Side-chain edits in a nanobody against a DksA/TraR zinc finger protein

The starting design is a nanobody that sits across the helices and neighboring loops of its target, a zinc finger DksA/TraR C4-type domain-containing protein from Candidatus Moranbacteria. All structures here are models, and every effect on binding is a prediction drawn from them.

Target sequence: MINQEFLERMQSNLNFRKKSKMNIMKKGGDQALSHSYQDIRRIDFALMRMKQKQYGLCTNCGCIIEEARLEIIPETPFCSDCAKAIECH

Starting nanobody sequence: QVQLVETGGGLVQPGGSLRLSCAASGFTISSYLMGWARQVPGKGLEWVSYINKNGNTFYQDSVKGRFTISRDNAKSTVYLQMNSLKPEDTAVYYCATIGVSKDSGYPELSWGQGTQVTVSS

Modelled complex:
């Protein structure tokens, strides 16, 4: 189970990054908009999972995602083992 | 290669219904998270619904009770049944899946060209 202090830090990270990507979209051209949409989509998915109290749980297996992995990839919906399995397919 | 093709959009009056389909190829949808997002004119993208490999579903609050996501693994197709449609549901709807980049291990989105849904009198 992800503790509340860690969850709040990850949420702040994601919100900050989303704000930054939205500012880039206001200034960039069509190709920059496409890249920023990809980033914002991933961030919004993670934020939606926080609202559902599902953040930090792997969508594939239901196991708790390693905190070290979330530090590196805050928006990942997969634990290490499931991410490796998906890569192989 | 991964391909997602959305169909079923169109013009419908408020209170009406539409069923969106997403035909997937190049991967086994039963092993992946599948979902729907929409681009509302003048606003950013928002996630509408997703279904994970175990069949668990999520819906954003504004569509809960009106929209139903489902999956037919044999046909490699994901559906979004949209009932009681409102003008604010007007958007381009995109089917998506989340994979993992082999190079970085980062989540990698694949999505189609989208299908227009217009709810208007």
């Amino acid at each position: 189970m992800i503790n509340q202090e860690f969850l709040e830090r990850m949420q702040s990270n994601l919100n900050f990054r989303k704000k930054s990507k939205m500012n880039i979209m206001k200034k960039g051209g069509d190709q920059a908009l496409s890249h920023s949409y990809q980033d914002i989509r991933r961030i919004d998915f993670a934020l939606m999972r926080m609202k559902q109290k599902q953040y930090g749980l792997c969508t594939n297996c239901g196991c708790i995602i390693e905190e070290a992995r979330l530090e590196i990839i805050p928006e990942t919906p997969f634990c290490s083992d499931c991410a490796k399995a998906i890569e192989c397919h | 290669q991964v391909q997602l093709v959305e169909t079923g959009g169109g013009l419908v009056q408020p209170g009406g219904s539409l069923r969106l389909s997403c035909a997937a190829s190049g991967f086994t949808i039963s092993s992946y998270l599948m979902g729907w997002a929409r681009q509302v004119p003048g606003k950013g993208l928002e996630w509408v619904s997703y279904i994970n490999k175990n069949g668990n579903t999520f819906y954003q609050d504004s569509v809960k009770g009106r929209f139903t996501i489902s999956r037919d693994n044999a046909k490699s197709t994901v559906y979004l049944q949209m009932n009681s449609l409102k003008p604010e549901d007007t958007a381009v709807y995109y089917c998506a899946t989340i994979g993992v980049s082999k190079d970085s291990g980062y989540p990698e989105l694949s999505w189609g060209q989208g299908t227009q849904v217009t709810v208007s009198s």

Residues are numbered sequentially along each chain, without an antibody numbering scheme. The nanobody's framework residue Trp47 and CDR2 residue Tyr50 cover target Phe45 and Met48, making hydrogen bonds to the target's Arg41 backbone and Arg49, respectively. Leu33 of CDR1 lies against target Phe45 and Thr59, while CDR3 spreads from target Arg41 and Arg42 to the Ile73–Phe78 loop and Glu87. Each candidate is made from, and compared with, the best design so far, called the parent sequence.

The first candidate combines Phe58Ile in CDR2 with Pro107Trp in CDR3 and is predicted to bind more tightly. Phe58 only grazes target Met48 and Gln52, whereas isoleucine settles against Gln52 and Gln54. At position 107, tryptophan gives up proline's contacts with target Ile73, Glu75 and Thr76, keeps Arg42 and Pro77, reaches Phe78 and adds a backbone hydrogen bond to Arg42. Binder Tyr32 and Val100 lose some contacts. A broad indole ring plausibly suits the proline and phenylalanine surface, but neither edit can be credited alone. Both enter the parent sequence.

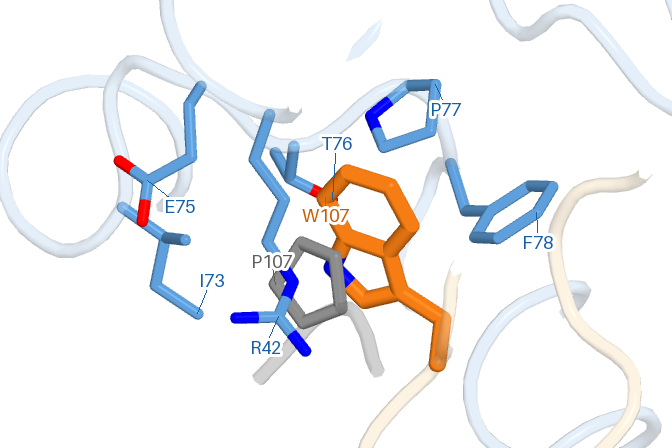
Pro107Trp with target Arg42, Ile73 and Glu75 to Phe78, showing the old side chain in gray, the new one in orange and target residues in blue. Throughout, dashed lines are the polar contacts of just the one model drawn; the text goes by what most predictions agree on, which may be fewer bonds.

With Asn52Asp in CDR2, predicted affinity increases. Both side chains make only marginal contact with target Thr59, so the contacts do not explain the gain. The edit adds a negative charge with little change in shape, and it is carried forward.

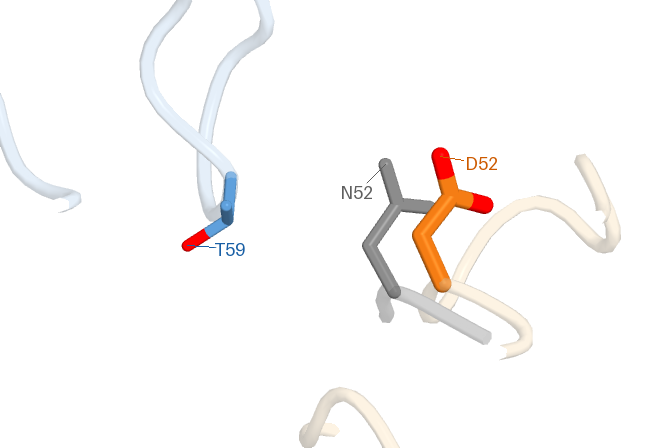
Asn52Asp beside target Thr59.

Lys53Gln, also in CDR2, leaves computed binding about the same. Lysine hydrogen-bonds to target Asn60, and glutamine rests against that residue and bonds to both its side chain and backbone. Either polar group seems adequate here, and the parent sequence keeps lysine.

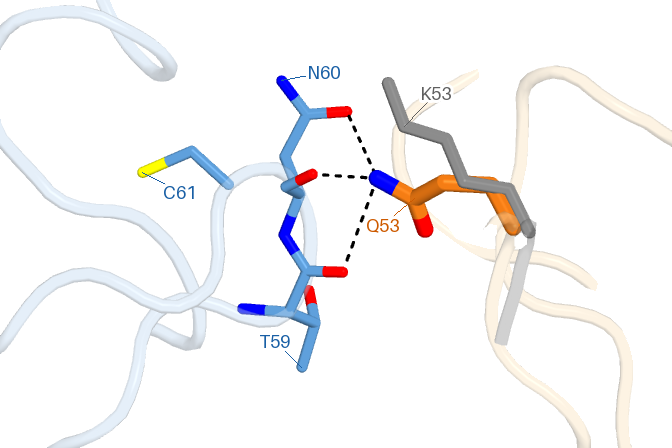
Lys53Gln near target Thr59, Asn60 and Cys61.

The Ile58Arg candidate is expected to be a much weaker binder. In the parent sequence, isoleucine fits against target Met48, Gln52 and Gln54, but the arginine variant cannot be placed reliably on the target. A long, charged side chain may be poorly accommodated where a compact hydrocarbon sits. Isoleucine stays.

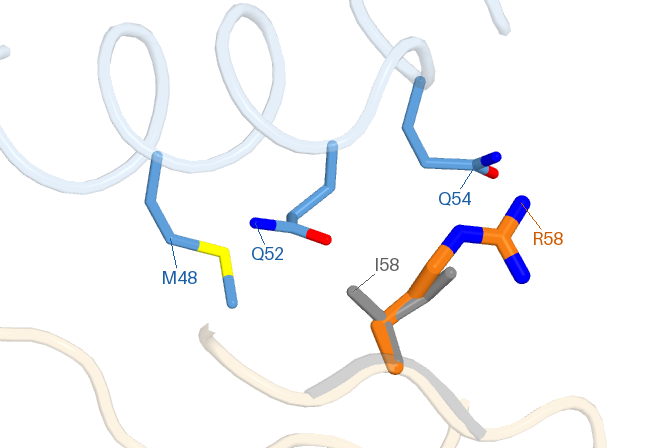
Ile58Arg, laid onto the earlier design's pose, with target Met48, Gln52 and Gln54.

Computed binding goes down sharply with Leu33Ser in CDR1. Serine hydrogen-bonds to target Asn60 but abandons leucine's contacts with Phe45 and Thr59. Binder Tyr50 also loses its packing against target Met48 and Arg49, and binder Lys53 its bond to Asn60. The new hydrogen bond appears a poor exchange for a well-fitted nonpolar contact, and the edit is dropped.

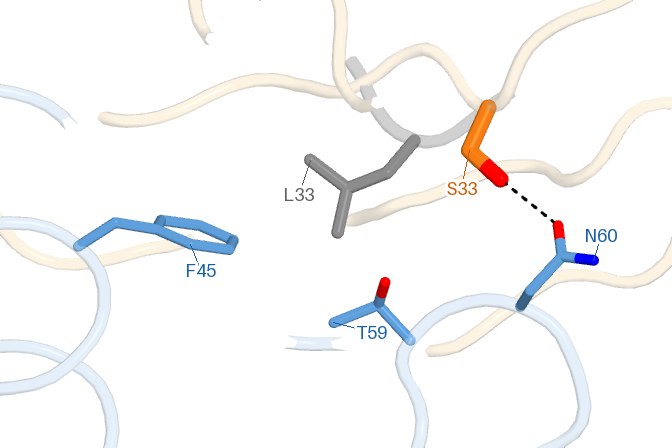
Leu33Ser with target Phe45, Thr59 and Asn60.

Leu33Phe, at the same position, is predicted to bind far more weakly. The ring keeps target Phe45 but loses Thr59. Nearby contacts rearrange: binder Tyr59 gains a backbone hydrogen bond to target Gln52, while Asp61 loses its bond to that residue and Ile58 leaves target Met48. Together with the serine result, this suggests that the site needs leucine's size and shape as well as its hydrophobicity. Leucine is retained.

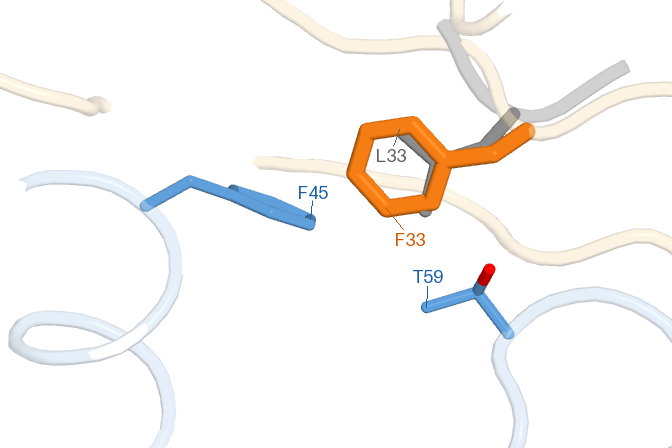
Leu33Phe with target Phe45 and Thr59.

A candidate pairing Tyr50Arg in CDR2 with Lys102Arg in CDR3 is predicted to bind much worse. Tyr50 ordinarily covers target Phe45, Met48 and Arg49 and hydrogen-bonds to the last, while Lys102 touches target His89. The double variant has no dependable modeled position. Replacing an aromatic ring with a positive charge beside Arg49 is a plausible cause, but the edits are not separated, and neither is kept.

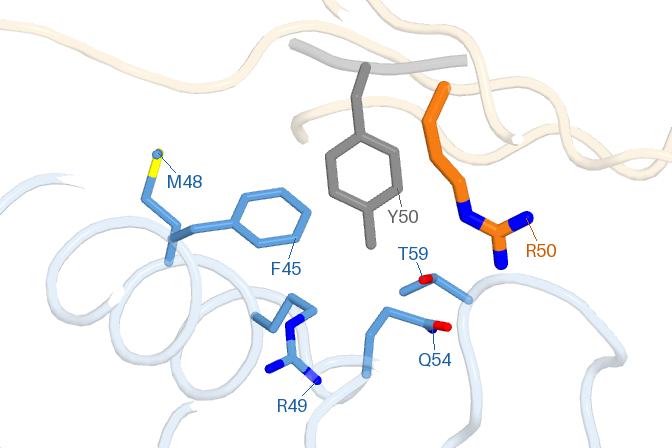
Tyr50Arg with target Phe45, Met48, Arg49, Gln54 and Thr59.

For Leu109Ala in CDR3, predicted affinity decreases greatly. Leucine lies against target Arg41 and Arg42, and its backbone hydrogen-bonds to Gln38. With alanine, the arrangement of the complex becomes uncertain. Arginine side chains offer long hydrocarbon stems for packing, which a methyl group is probably too small to cover. The edit is set aside.

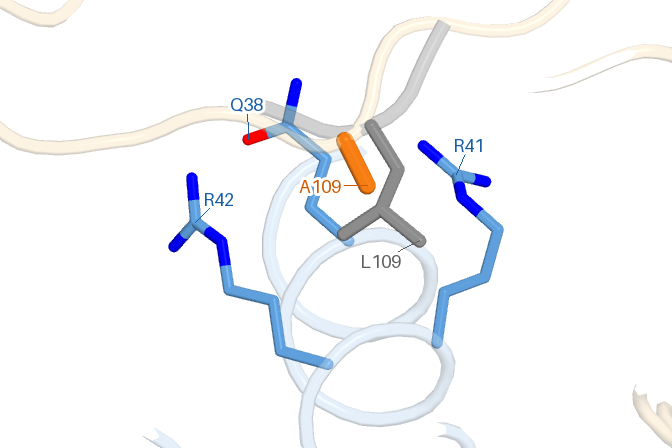
Leu109Ala with target Gln38, Arg41 and Arg42.

Ile58Leu together with the CDR3 edit Glu108Gln gives a candidate expected to be a weaker binder. Leucine meets the same target residues as isoleucine, namely Met48, Gln52 and Gln54. Glutamine hydrogen-bonds to target Gln38, which glutamate only brushes. Elsewhere, binder Lys53 gains packing against target Asn60 and Tyr50 loses it against Arg49. These shifts do not clearly account for the decline or assign it to either edit. The parent sequence stands.

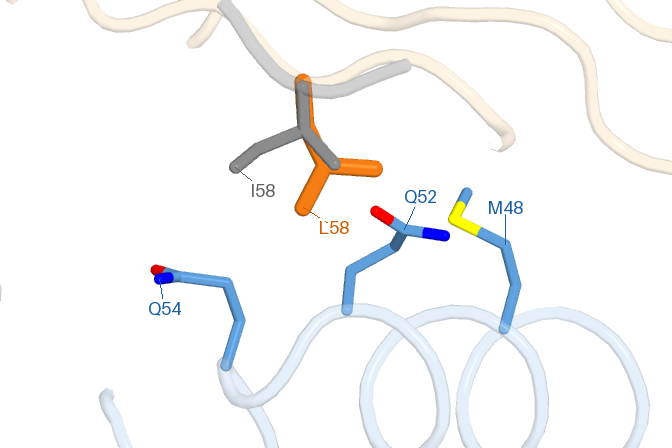
Ile58Leu with target Met48, Gln52 and Gln54.

Computed binding goes down with Lys102Gly. Lysine rests against His89 at the target's C terminus, whereas glycine makes no lasting contact. The lost contact or a more flexible CDR3 could be responsible, and lysine remains.

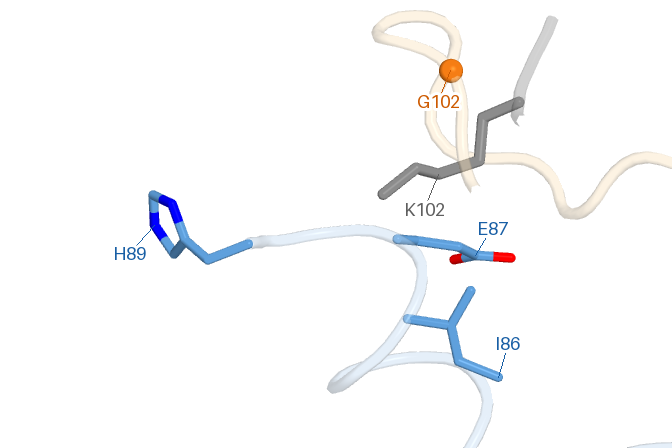
Lys102Gly near target Ile86, Glu87 and His89.

Lys53Arg combined with Gly105Ala in CDR3 is predicted to bind far more weakly. Arginine preserves the hydrogen bond to target Asn60 and adds packing there, while position 105 trades a faint contact with target Glu87 for one with Ile73. Binder Ile58 loses target Met48, and Lys64 loses its bond to Gln52. Alanine might restrict a loop conformation open to glycine, but its effect cannot be separated from the arginine's. Both edits are discarded.

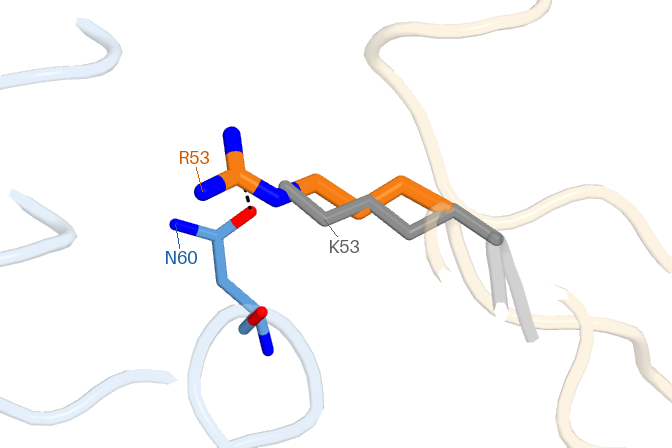
Lys53Arg beside target Asn60.

The Leu109Phe candidate is expected to be a much stronger binder. Phenylalanine keeps the backbone bond to target Gln38 and the contacts with Arg41 and Arg42, and it extends to Phe45, which binder Ile98 now leaves. Binder Tyr94 gains contact with the target's Leu33, and Tyr106 with target Glu87. Alanine, leucine and phenylalanine thus form a rising series, suggesting that this site rewards a side chain large enough to span the arginines and reach the target's aromatic ring. This candidate becomes the parent sequence.

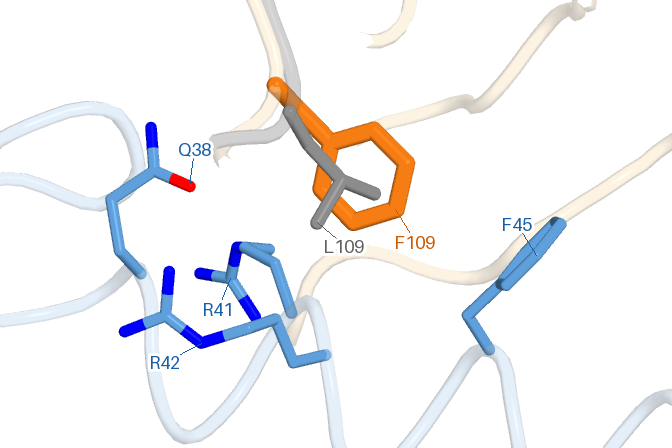
Leu109Phe with target Gln38, Arg41, Arg42 and Phe45.

Predicted affinity decreases with Tyr106Trp in CDR3. Tyrosine contacts target Arg42 and Glu87 and hydrogen-bonds to Glu75, but tryptophan holds no consistent contact. Binder Trp107 picks up target Thr76, while Glu108 and Phe109 both lose their hold on Gln38. The bulkier ring, lacking a hydroxyl, appears to fit this polar site less well and is not adopted.

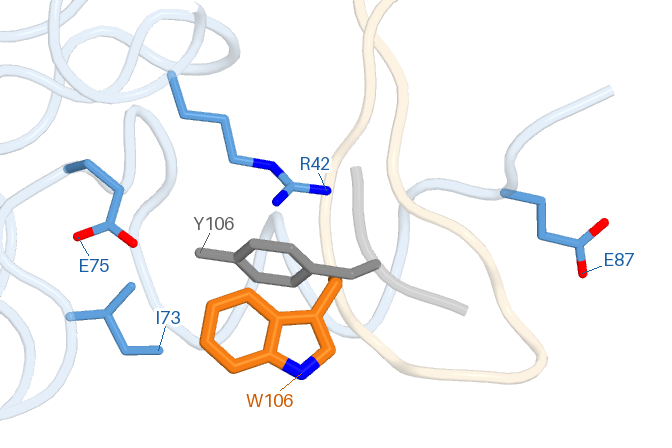
Tyr106Trp with target Arg42, Ile73, Glu75 and Glu87.

When Tyr59Ile in CDR2 accompanies Tyr106Met, computed binding goes down steeply. Binder position 59 hardly engages the target with either side chain. Methionine only skims target Glu87, forfeiting the Arg42 contact and the Glu75 bond, and binder Tyr94 and Trp111 lose the target's Leu33. This is consistent with a preference for tyrosine at 106, although Tyr59Ile may contribute. Both tyrosines stay.

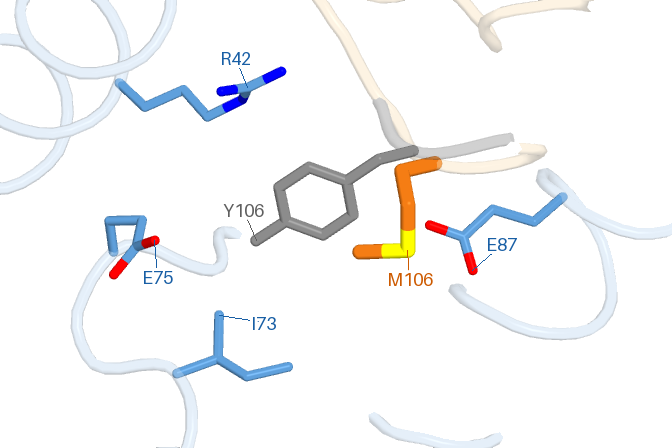
Tyr106Met with target Arg42, Ile73, Glu75 and Glu87.

Glu108Arg is predicted to bind about as well as the parent sequence. Either side chain lies against target Gln38. Binder Lys53 and Lys102 gain hydrogen bonds, while Val100 loses target Ile86. That a charge reversal matters so little suggests that charge is not decisive here, and glutamate is kept.

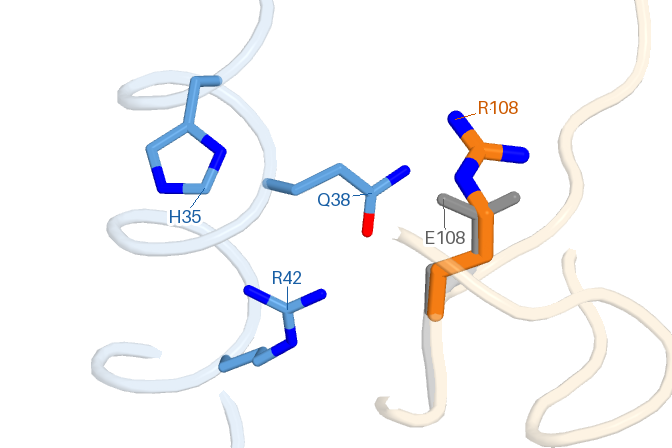
Glu108Arg with target His35, Gln38 and Arg42.

The CDR3 pair Ile98Val and Trp107His is predicted to bind much worse. Valine still meets target Phe78. Histidine retains tryptophan's backbone bond to target Arg42 and its contacts with Arg42, Glu75, Pro77 and Phe78, but loses Glu87. Binder contacts with target Leu33 and Gln38 also fall away. Both edits shrink a side chain beside Phe78, so thinner packing is a reasonable inference, though their shares are unknown. Neither is carried forward.

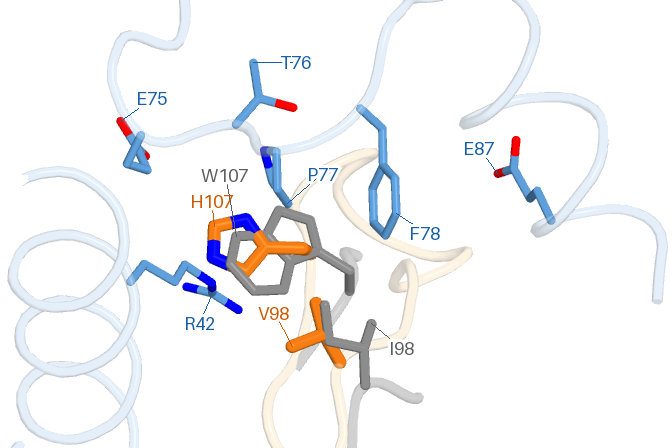
Trp107His and Ile98Val with target Arg42, Glu75 to Phe78 and Glu87.

With Tyr106Asn, the nanobody is expected to be a weaker binder. Asparagine makes only a glancing contact with target Arg42 and none with Glu75 or Glu87. Binder Lys53 regains its bond to target Asn60, but framework contacts with target Leu33 and Arg41 are lost. As tryptophan and methionine also lose the Glu75 bond, the site seems to favor tyrosine's combination of ring, reach and hydroxyl. Tyrosine is retained.

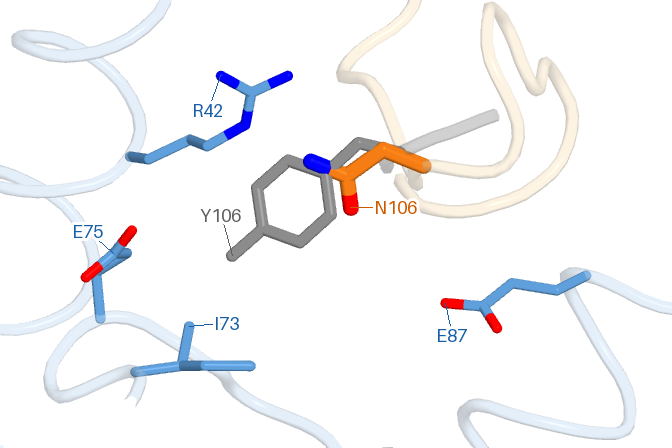
Tyr106Asn with target Arg42, Ile73, Glu75 and Glu87.

The best design overall carries Asn52Asp, Phe58Ile, Pro107Trp and Leu109Phe. It is predicted to bind far more tightly than the starting design, and its interface is modeled with confidence.

Final nanobody sequence: QVQLVETGGGLVQPGGSLRLSCAASGFTISSYLMGWARQVPGKGLEWVSYIDKNGNTIYQDSVKGRFTISRDNAKSTVYLQMNSLKPEDTAVYYCATIGVSKDSGYWEFSWGQGTQVTVSS

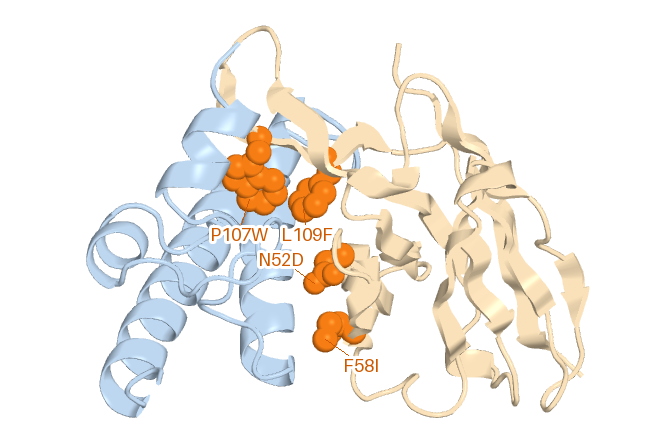
The final complex, with the target in pale blue, the binder in pale orange and the side chains that differ from the start as orange spheres.

The predictions favor a binder that surrounds target Phe45 with fitted hydrophobic side chains: leucine at binder position 33, phenylalanine at 109, and the original Trp47 and Tyr50, which also cover target Met48. In CDR3, they favor tyrosine at 106 to hydrogen-bond with target Glu75, and lysine over glycine at 102. Tryptophan at 107, against target Arg42, Pro77 and Phe78, and isoleucine at 58, against Met48, Gln52 and Gln54, are favored as a pair. Aspartate is preferred to asparagine at 52 for reasons the contacts leave open, while position 53 tolerates glutamine and 108 tolerates arginine. The models argue against a small side chain at 109, a smaller or bulkier one at 33, arginine at 58, and giving up close packing for an added hydrogen bond.